# Editing a minibinder against a HigA antidote protein

The target is a bacterial addiction module antidote protein of the HigA family.

Target sequence: MDNLKFTPVHPGEILLEDFLEPMGISQEQLAQDIAVSARRIGEVIRGKRPIAADLSLRLSRYFGLSERFWLNLQARYDLEVEKDRLAERLESEVKVRSIGQMAPMPA

Starting binder sequence: SEEARRAEAEYRRKRKAVMKRAFEKLEEKGIKRPSAEMQEAMIALWPEQSPAPIARLERLIEAL

Modelled complex:
Amino acid sequence: MDNLKFTPVHPGEILLEDFLEPMGISQEQLAQDIAVSARRIGEVIRGKRPIAADLSLRLSRYFGLSERFWLNLQARYDLEVEKDRLAERLESEVKVRSIGQMAPMPA
Amino acid sequence: SEEARRAEAEYRRKRKAVMKRAFEKLEEKGIKRPSAEMQEAMIALWPEQSPAPIARLERLIEAL
């Protein structure tokens, strides 16, 4: 499978599809259990709102994960979206500075 | 394209299946917190969307 690129997955989709749904937890129950508004949870799940540090802490505690688990997912999503937005501009506008390494940029 | 959409849907289904298996196994073993290695394998599932991260998580599940 050569170079098939999938759409970046928002952390809210991951929360809904990979955590809440298989565990049978409703958005309303989650909001209650972690003491945030259901509106905030809904906005995150719909991809309208990022998972910030405070929500990352609450979710990570709730699911028994590293405190930065959700922040890591958010950061990866943000990078993939920005790489798509920048397209070829990143390589044309910013040169790699040598700091004792000359490895090619990953594709 | 239609082929790309099918591939994404198939990967999504496999990803959801392996995540569910991970949670079920952790519950079966009474493990409340997955190891750091397992959490890294989970995080890798989404950015790459390829078979290697799924296979890695499956191996970690089997080792529990």
């Amino acid at each position: 499978m050569d170079n098939l690129k999938f759409t970046p997955v928002h952390p809210g989709e991951i929360l809904l599809e990979d955590f809440l749904e298989p565990m049978g937890i409703s958005q309303e129950q989650l909001a209650q259990d972690i003491a945030v508004s259901a509106r905030r949870i809904g906005e995150v799940i719909r991809g309208k709102r990022p998972i910030a540090a405070d929500l990352s802490l609450r979710l990570s505690r709730y699911f028994g994960l590293s405190e930065r688990f959700w922040l890591n997912l958010q950061a990866r999503y943000d990078l993939e979206v920005e790489k798509d937005r920048l397209a070829e501009r990143l390589e044309s506008e910013v040169k790699v500075r040598s700091i004792g390494q000359m490895a090619p940029m990953p594709a | 394209s239609e082929e790309a959409r099918r591939a994404e849907a198939e990967y999504r289904r496999k990803r959801k299946a392996v995540m569910k298996r991970a949670f079920e196994k952790l519950e079966e073993k009474g493990i409340k917190r997955p190891s750091a290695e397992m959490q890294e394998a989970m995080i890798a599932l989404w950015p790459e969307q390829s078979p290697a991260p799924i296979a890695r998580l499956e191996r970690l599940i089997e080792a529990l």

All structures and outcomes here are computed predictions, plausible but not verified by measurement.

## The binder's helices

Step 1. Does changing the binder's tryptophan 46 to tyrosine make it bind more tightly than the starting design?

Result: No, it is predicted to bind less tightly. Trp46, on the second helix, rests against the target's Val9, Ile14, Asp18 and Leu73. Tyrosine adds hydrogen bonds with target Asp18 and Arg76 but loses Val9, while binder Ile43 parts from Arg76. The new polar contacts apparently cannot make up for a smaller ring. The starting design remains the baseline, the best design so far.

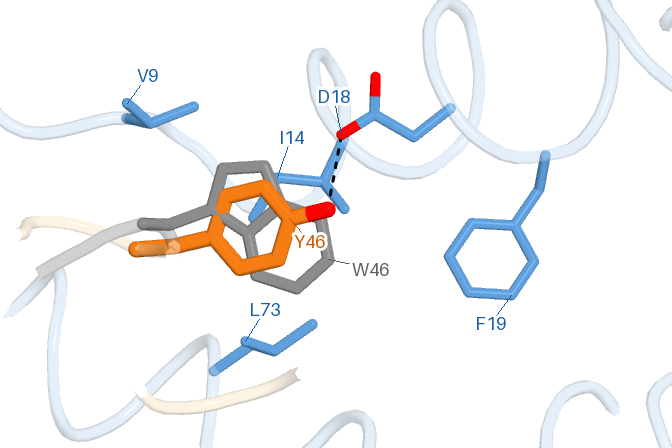
Tryptophan 46 to tyrosine, with the old side chain gray, the new one orange, and target Val9, Ile14, Asp18, Phe19 and Leu73 blue. These views use one predicted model apiece and draw its polar contacts as dashes; the description keeps to bonds found in a majority of the models.

Step 2. With alanine 7 changed to glycine, does the binder still hold on as well as before?

Result: No, it is expected to hold on less well. Ala7, on the first helix, sets its methyl group against target Phe6, whereas glycine only grazes target Leu4 and Phe6. Glycine also tends to destabilize helices, which may add to the loss. The edit is dropped.

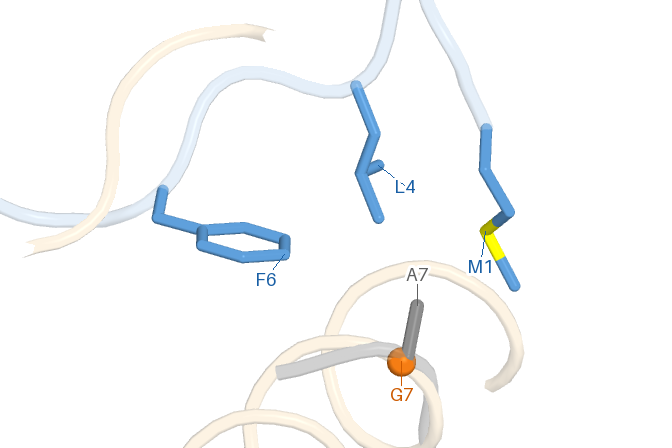
Alanine 7 to glycine, beside target Met1, Leu4 and Phe6.

Step 3. Is changing alanine 7 to arginine bad news for binding?

Result: Yes, predicted binding suffers. The long, charged side chain reaches target Leu4 but gives up Phe6. Both replacements weaken the contact with that ring, suggesting that alanine's small nonpolar group suits the spot. Ala7 stays.

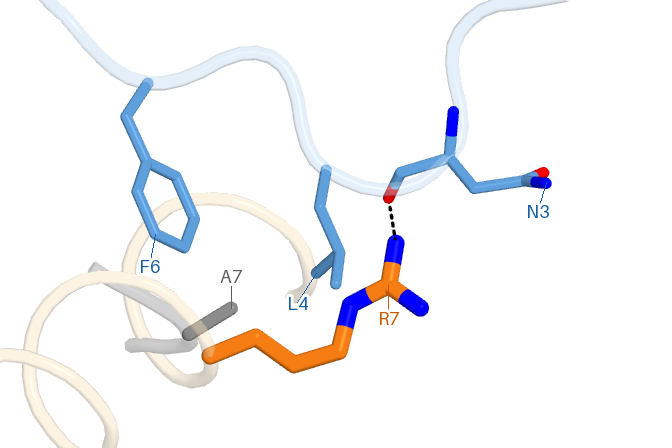
Alanine 7 to arginine, beside target Asn3, Leu4 and Phe6.

Step 4. Suppose lysine 16 goes to isoleucine and phenylalanine 23 to histidine. What happens to binding?

Result: It is predicted to improve. Both positions lie on the first helix. Lys16 only skims target Glu17, Asp18 and Glu21, while isoleucine settles against Glu17. His23 keeps the old ring's contacts with target Phe19 and Met23, adds Pro22 and hydrogen bonds to the backbone of Asp18.

Binder Arg33, Gln39 and Ile43 lose some packing, so the gains on the first helix seem to outweigh losses elsewhere. Neither edit can take the credit alone, and both enter the baseline.

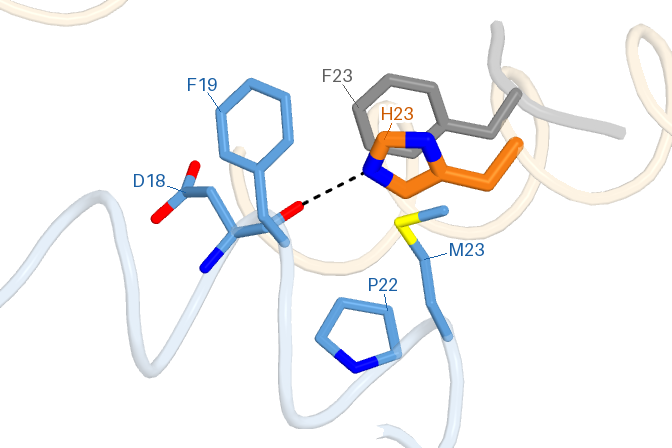
Phenylalanine 23 to histidine, among target Asp18, Phe19, Pro22 and Met23.

## The binder's loops and ring side chains

Step 5. Does changing proline 34 to lysine cost anything in binding?

Result: Yes, the predicted loss is large. Pro34 sits in the loop between the helices and leans on target Leu65. The variant cannot be placed reliably on the target, so its contacts are unknown. Proline's rigid ring may hold the loop in shape as flexible lysine cannot. Pro34 stays.

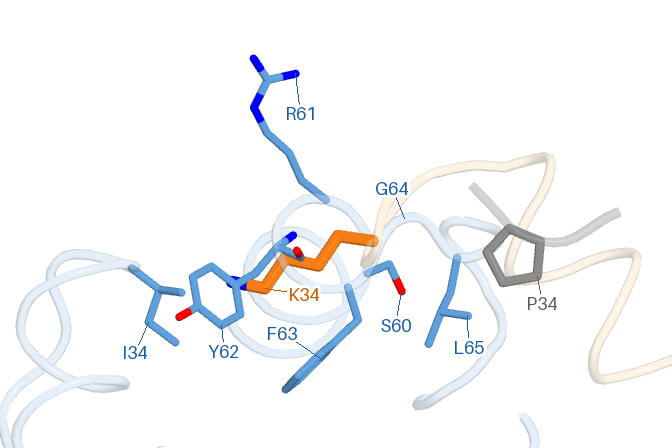
Proline 34 to lysine, overlaid on the earlier design's pose near target Tyr62, Phe63, Gly64 and Leu65.

Step 6. Does changing arginine 33 to leucine reduce the binder's hold?

Result: Yes, the modelled hold is greatly reduced. In the same loop, Arg33 touches target Gly64 and hydrogen bonds to the backbone of Leu65. Leucine touches both residues, but its side chain cannot form that bond. This stretch of target backbone seems to need a polar partner, and the edit is discarded.

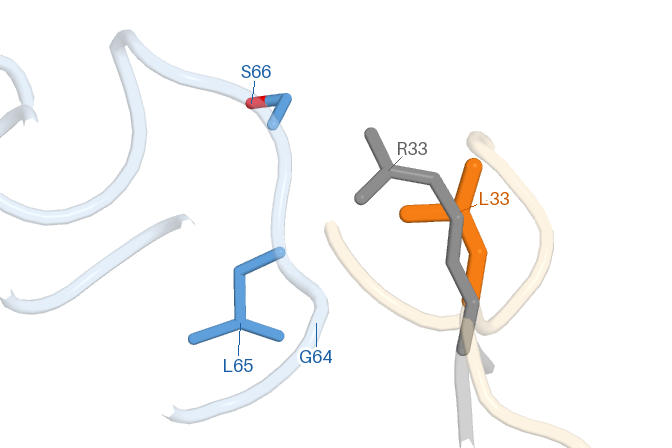
Arginine 33 to leucine, beside target Gly64, Leu65 and Ser66.

Step 7. Does changing histidine 23 to tyrosine give tighter binding than the baseline?

Result: No, predicted binding is far weaker. Tyrosine retains target Phe19 and Met23 but loses Pro22 and the bond to the Asp18 backbone. Its contacts resemble those of the original phenylalanine, suggesting that histidine's compact ring positions a polar atom where the larger rings cannot. His23 stays.

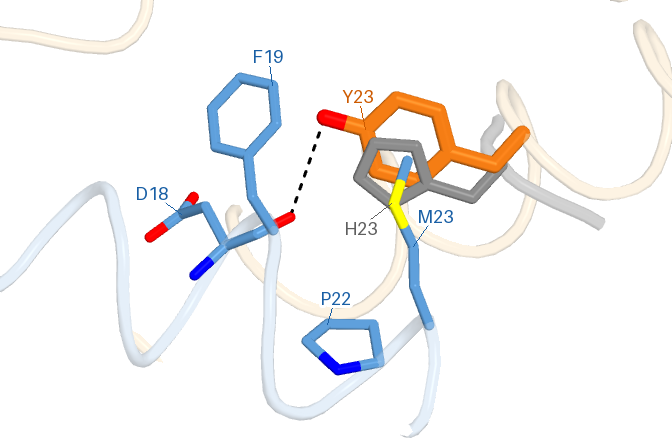
Histidine 23 to tyrosine, among target Asp18, Phe19, Pro22 and Met23.

Step 8. After changing proline 34 to tyrosine and glutamine 49 to tyrosine, does the binder hold on as well?

Result: No, it is predicted to hold on far less well. In the baseline, these loop residues meet target Leu65 and Phe6, respectively. The variant has no dependable bound arrangement. Step 5 makes the loss of proline a suspect, but the effects cannot be separated, and neither edit is kept.

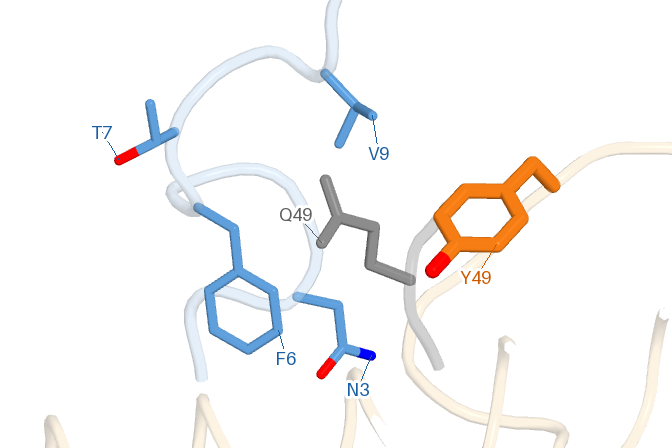
Glutamine 49 to tyrosine, overlaid on the earlier design's pose near target Asn3, Phe6, Thr7 and Val9.

Step 9. On the current baseline, is changing tryptophan 46 to tyrosine bad news?

Result: Yes, computed binding suffers. Here Trp46 contacts target Ile14, Asp18, Phe69 and Leu73, and already hydrogen bonds to Asp18. Tyrosine preserves most of this and adds a backbone hydrogen bond with target Arg76, but loses Phe69. Reduced hydrophobic coverage is again the likely cause, and Trp46 stays.

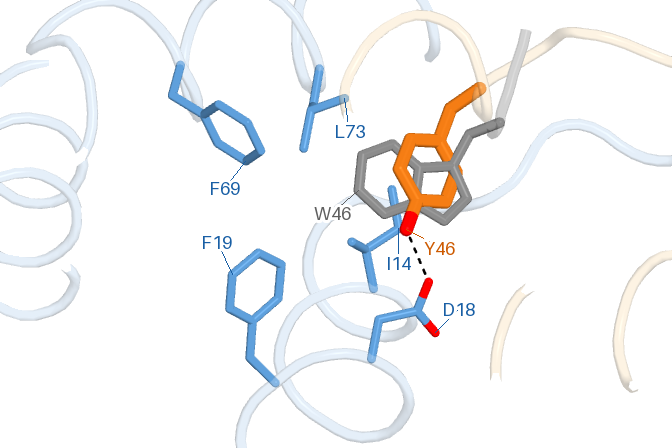
Tryptophan 46 to tyrosine, among target Ile14, Asp18, Phe19, Phe69 and Leu73.

## Around the target's Phe6 and acidic helix

Step 10. Suppose the binder's alanine 4 goes to threonine. What happens to binding?

Result: It is expected to improve. Near the start of the first helix, Ala4 hardly reaches target Phe6. The larger, branched threonine lies against the ring. No new hydrogen bond appears, so the benefit probably comes from closer packing. Thr4 joins the baseline.

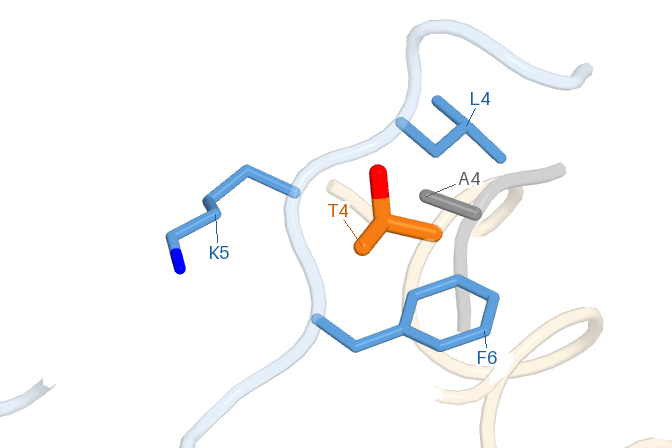
Alanine 4 to threonine, beside target Leu4, Lys5 and Phe6.

Step 11. Does changing isoleucine 16 to proline and arginine 33 to asparagine cost any binding?

Result: Yes, a great deal of predicted binding is lost. Pro16 still meets target Glu17, while Asn33 bonds to the backbone of target Gly64 instead of Leu65. Binder Arg12 loses its salt bridge to Glu17, although Thr4 gains target Leu4 and Arg15 gains target Glu13 and Ile14. Proline may strain the helix, and the shorter asparagine may suit the loop less well. Both edits are dropped.

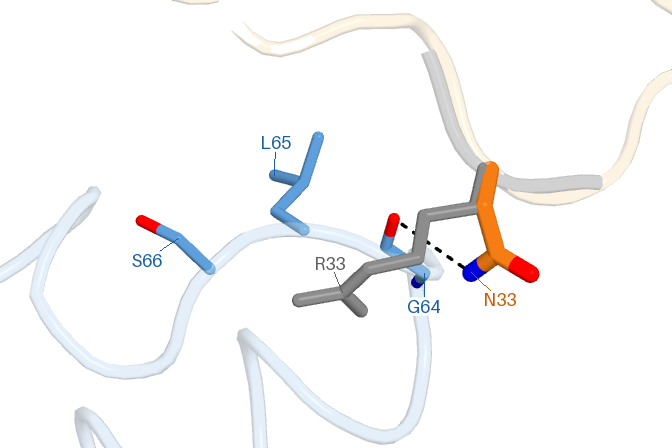
Arginine 33 to asparagine, beside target Gly64, Leu65 and Ser66.

Step 12. Does changing arginine 12 to tyrosine and glutamine 49 to phenylalanine reduce the hold?

Result: Yes, the predicted hold falls sharply. Arg12, on the first helix, forms a salt bridge with target Glu17. Gln49 touches target Phe6 and bonds to the backbone of Thr7. The variant's position is too uncertain to read contacts from, but tyrosine lacks the positive charge and phenylalanine lacks the amide. Either loss could matter, and the baseline stands.

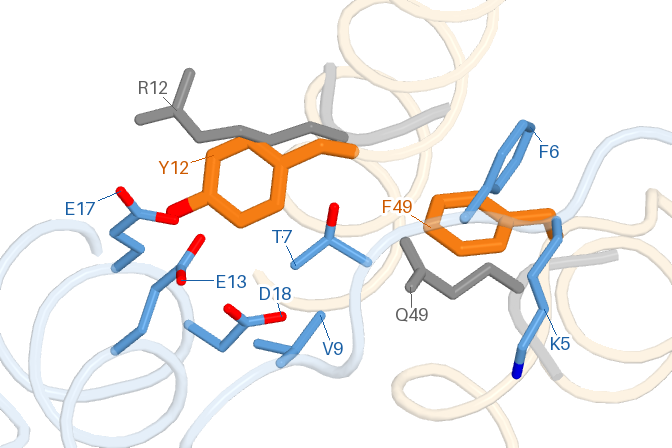
Arginine 12 to tyrosine and glutamine 49 to phenylalanine, overlaid on the earlier design's pose near target Phe6, Thr7, Glu13 and Glu17.

Step 13. Does changing arginine 15 to histidine and arginine 33 to serine tighten binding?

Result: No, modelled binding is much weaker. From the first helix, Arg15 forms salt bridges with target Glu17 and Asp18. The shorter, mostly neutral histidine only touches and hydrogen bonds to Asp18. Ser33 bonds to the backbone of target Gly64 in place of Leu65.

Binder Tyr11, Ile16 and Trp46 also lose packing, though Ile43 gains a backbone hydrogen bond with target Arg76. Both the missing charge and the altered loop plausibly contribute. Neither edit is kept.

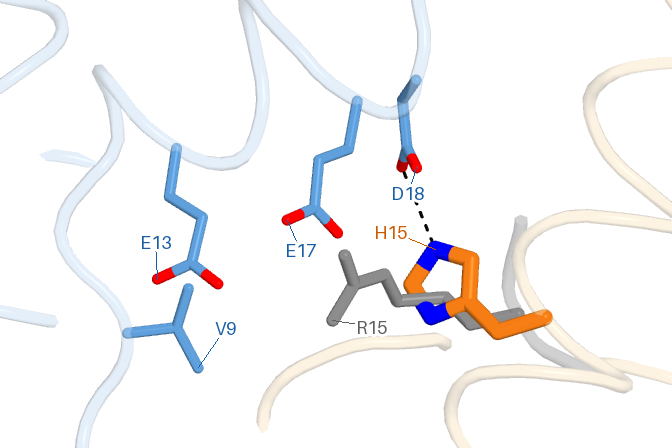
Arginine 15 to histidine, near target Val9, Glu13, Glu17 and Asp18.

## Aromatic and charged contacts on both helices

Step 14. With Thr4 in place, does the binder hold on as well after changing tryptophan 46 to tyrosine?

Result: No, it is predicted to hold on less well. Tyrosine keeps target Ile14, Leu73 and the Asp18 contacts, but loses Phe19 and Phe69. On every baseline tested it sheds some nonpolar contact, which suggests that this patch suits tryptophan's broad double ring. Trp46 stays.

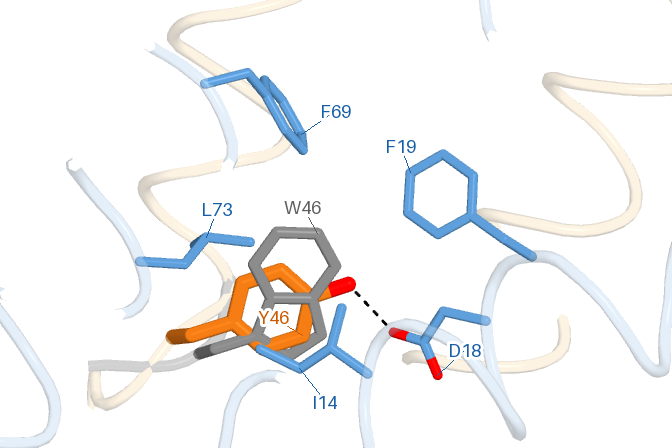
Tryptophan 46 to tyrosine, with target Ile14, Asp18, Phe19, Phe69 and Leu73.

Step 15. Is changing tyrosine 11 to glutamine bad news for binding?

Result: Yes, predicted binding suffers badly. Tyr11, on the first helix, lies against target Phe6. No trustworthy complex emerges for the variant, so the explanation is tentative: a flexible, polar glutamine is probably a poor substitute in a contact between aromatic rings. The edit is dropped.

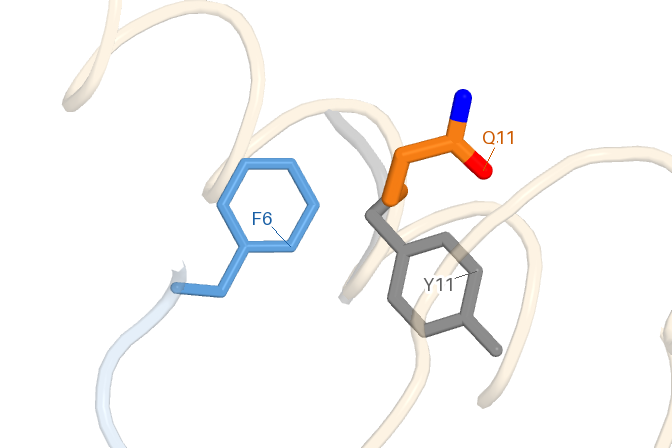
Tyrosine 11 to glutamine, with target Phe6.

Step 16. Suppose glutamate 8 goes to methionine and arginine 15 to glutamate. What happens to binding?

Result: It is expected to weaken greatly. Glu8, on the first helix, touches target Phe6 and hydrogen bonds to the backbone and side chain of Thr7. Arg15 pairs with target Glu17 and Asp18. The variant cannot be positioned with confidence, but methionine is ill suited to those hydrogen bonds, and Glu15 would bring negative charge to an acidic patch. Either could be responsible, and both edits are discarded.

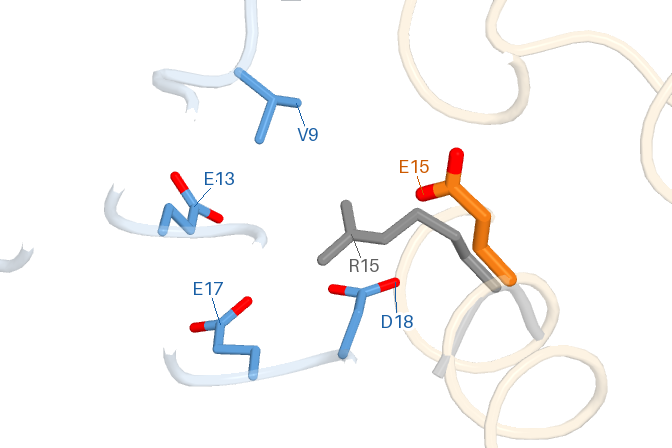
Arginine 15 to glutamate, overlaid on the earlier design's pose near target Val9, Glu13, Glu17 and Asp18.

Step 17. Does changing proline 47 to arginine cost anything in binding?

Result: No, it gains predicted binding. Pro47, on the second helix, rests against target Arg76. Arginine keeps that contact but brings like charges close together, and binder Met42 loses touch with target Phe69. These contacts do not explain the gain, though removing proline might relax the helix. Arg47 enters the baseline.

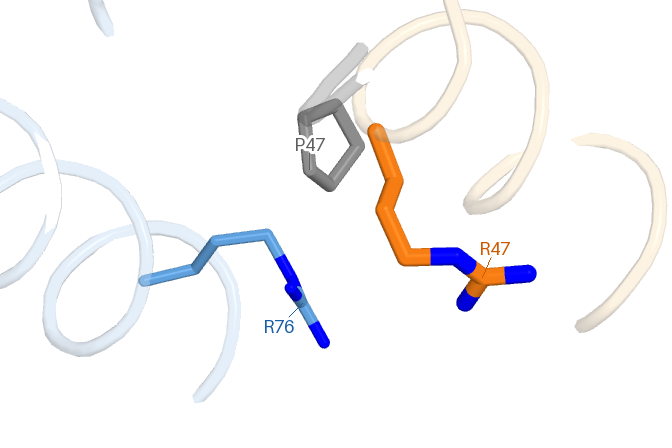
Proline 47 to arginine, beside target Arg76.

## The whole interface

The best design carries alanine 4 to threonine, lysine 16 to isoleucine, phenylalanine 23 to histidine and proline 47 to arginine. It is predicted to bind far better than the starting design, and its interface is modelled with confidence.

Final binder sequence: SEETRRAEAEYRRKRIAVMKRAHEKLEEKGIKRPSAEMQEAMIALWREQSPAPIARLERLIEAL

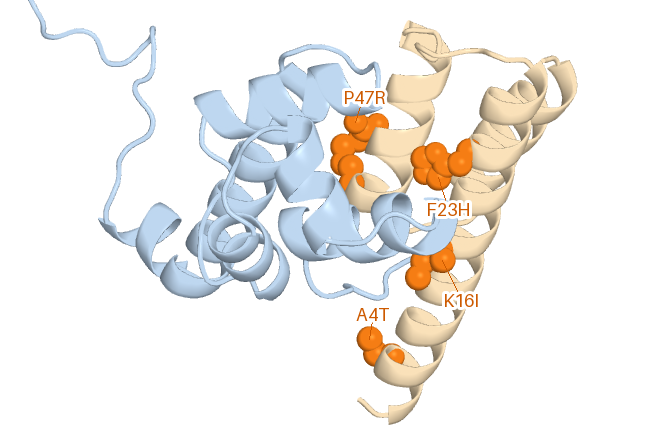
The final complex, with the target pale blue, the binder pale orange and the side chains that differ from the start as orange spheres.

What does this target want from a binder? Around target Phe6, the predictions favor close packing from threonine at binder position 4, a small alanine at 7 and an aromatic ring at 11. Binder Glu8 and Gln49 add hydrogen bonds to target Thr7, while the positive Arg12 and Arg15 complement target Glu13, Glu17 and Asp18. Those polar binder residues are changed only in paired edits, so their individual importance is less certain.

For the hydrophobic patch of target Ile14, Phe19, Phe69 and Leu73, the predictions consistently favor tryptophan over tyrosine at binder position 46. They favor Ile16 and His23 as a pair, with histidine supplying both ring contact and a bond to the target's backbone. Beside target Leu65, they favor a long hydrogen bond donor at binder position 33 and a rigid proline at 34. At 47, arginine fares better than proline for reasons that remain unclear.

The predictions argue against shrinking the rings at binder positions 11 and 46, enlarging the one at 23, putting glycine or arginine at 7, or replacing the loop's Arg33 and Pro34. With less certainty, they also warn against proline within the first helix and against removing or reversing the charge of the arginines that face the target's acidic helix.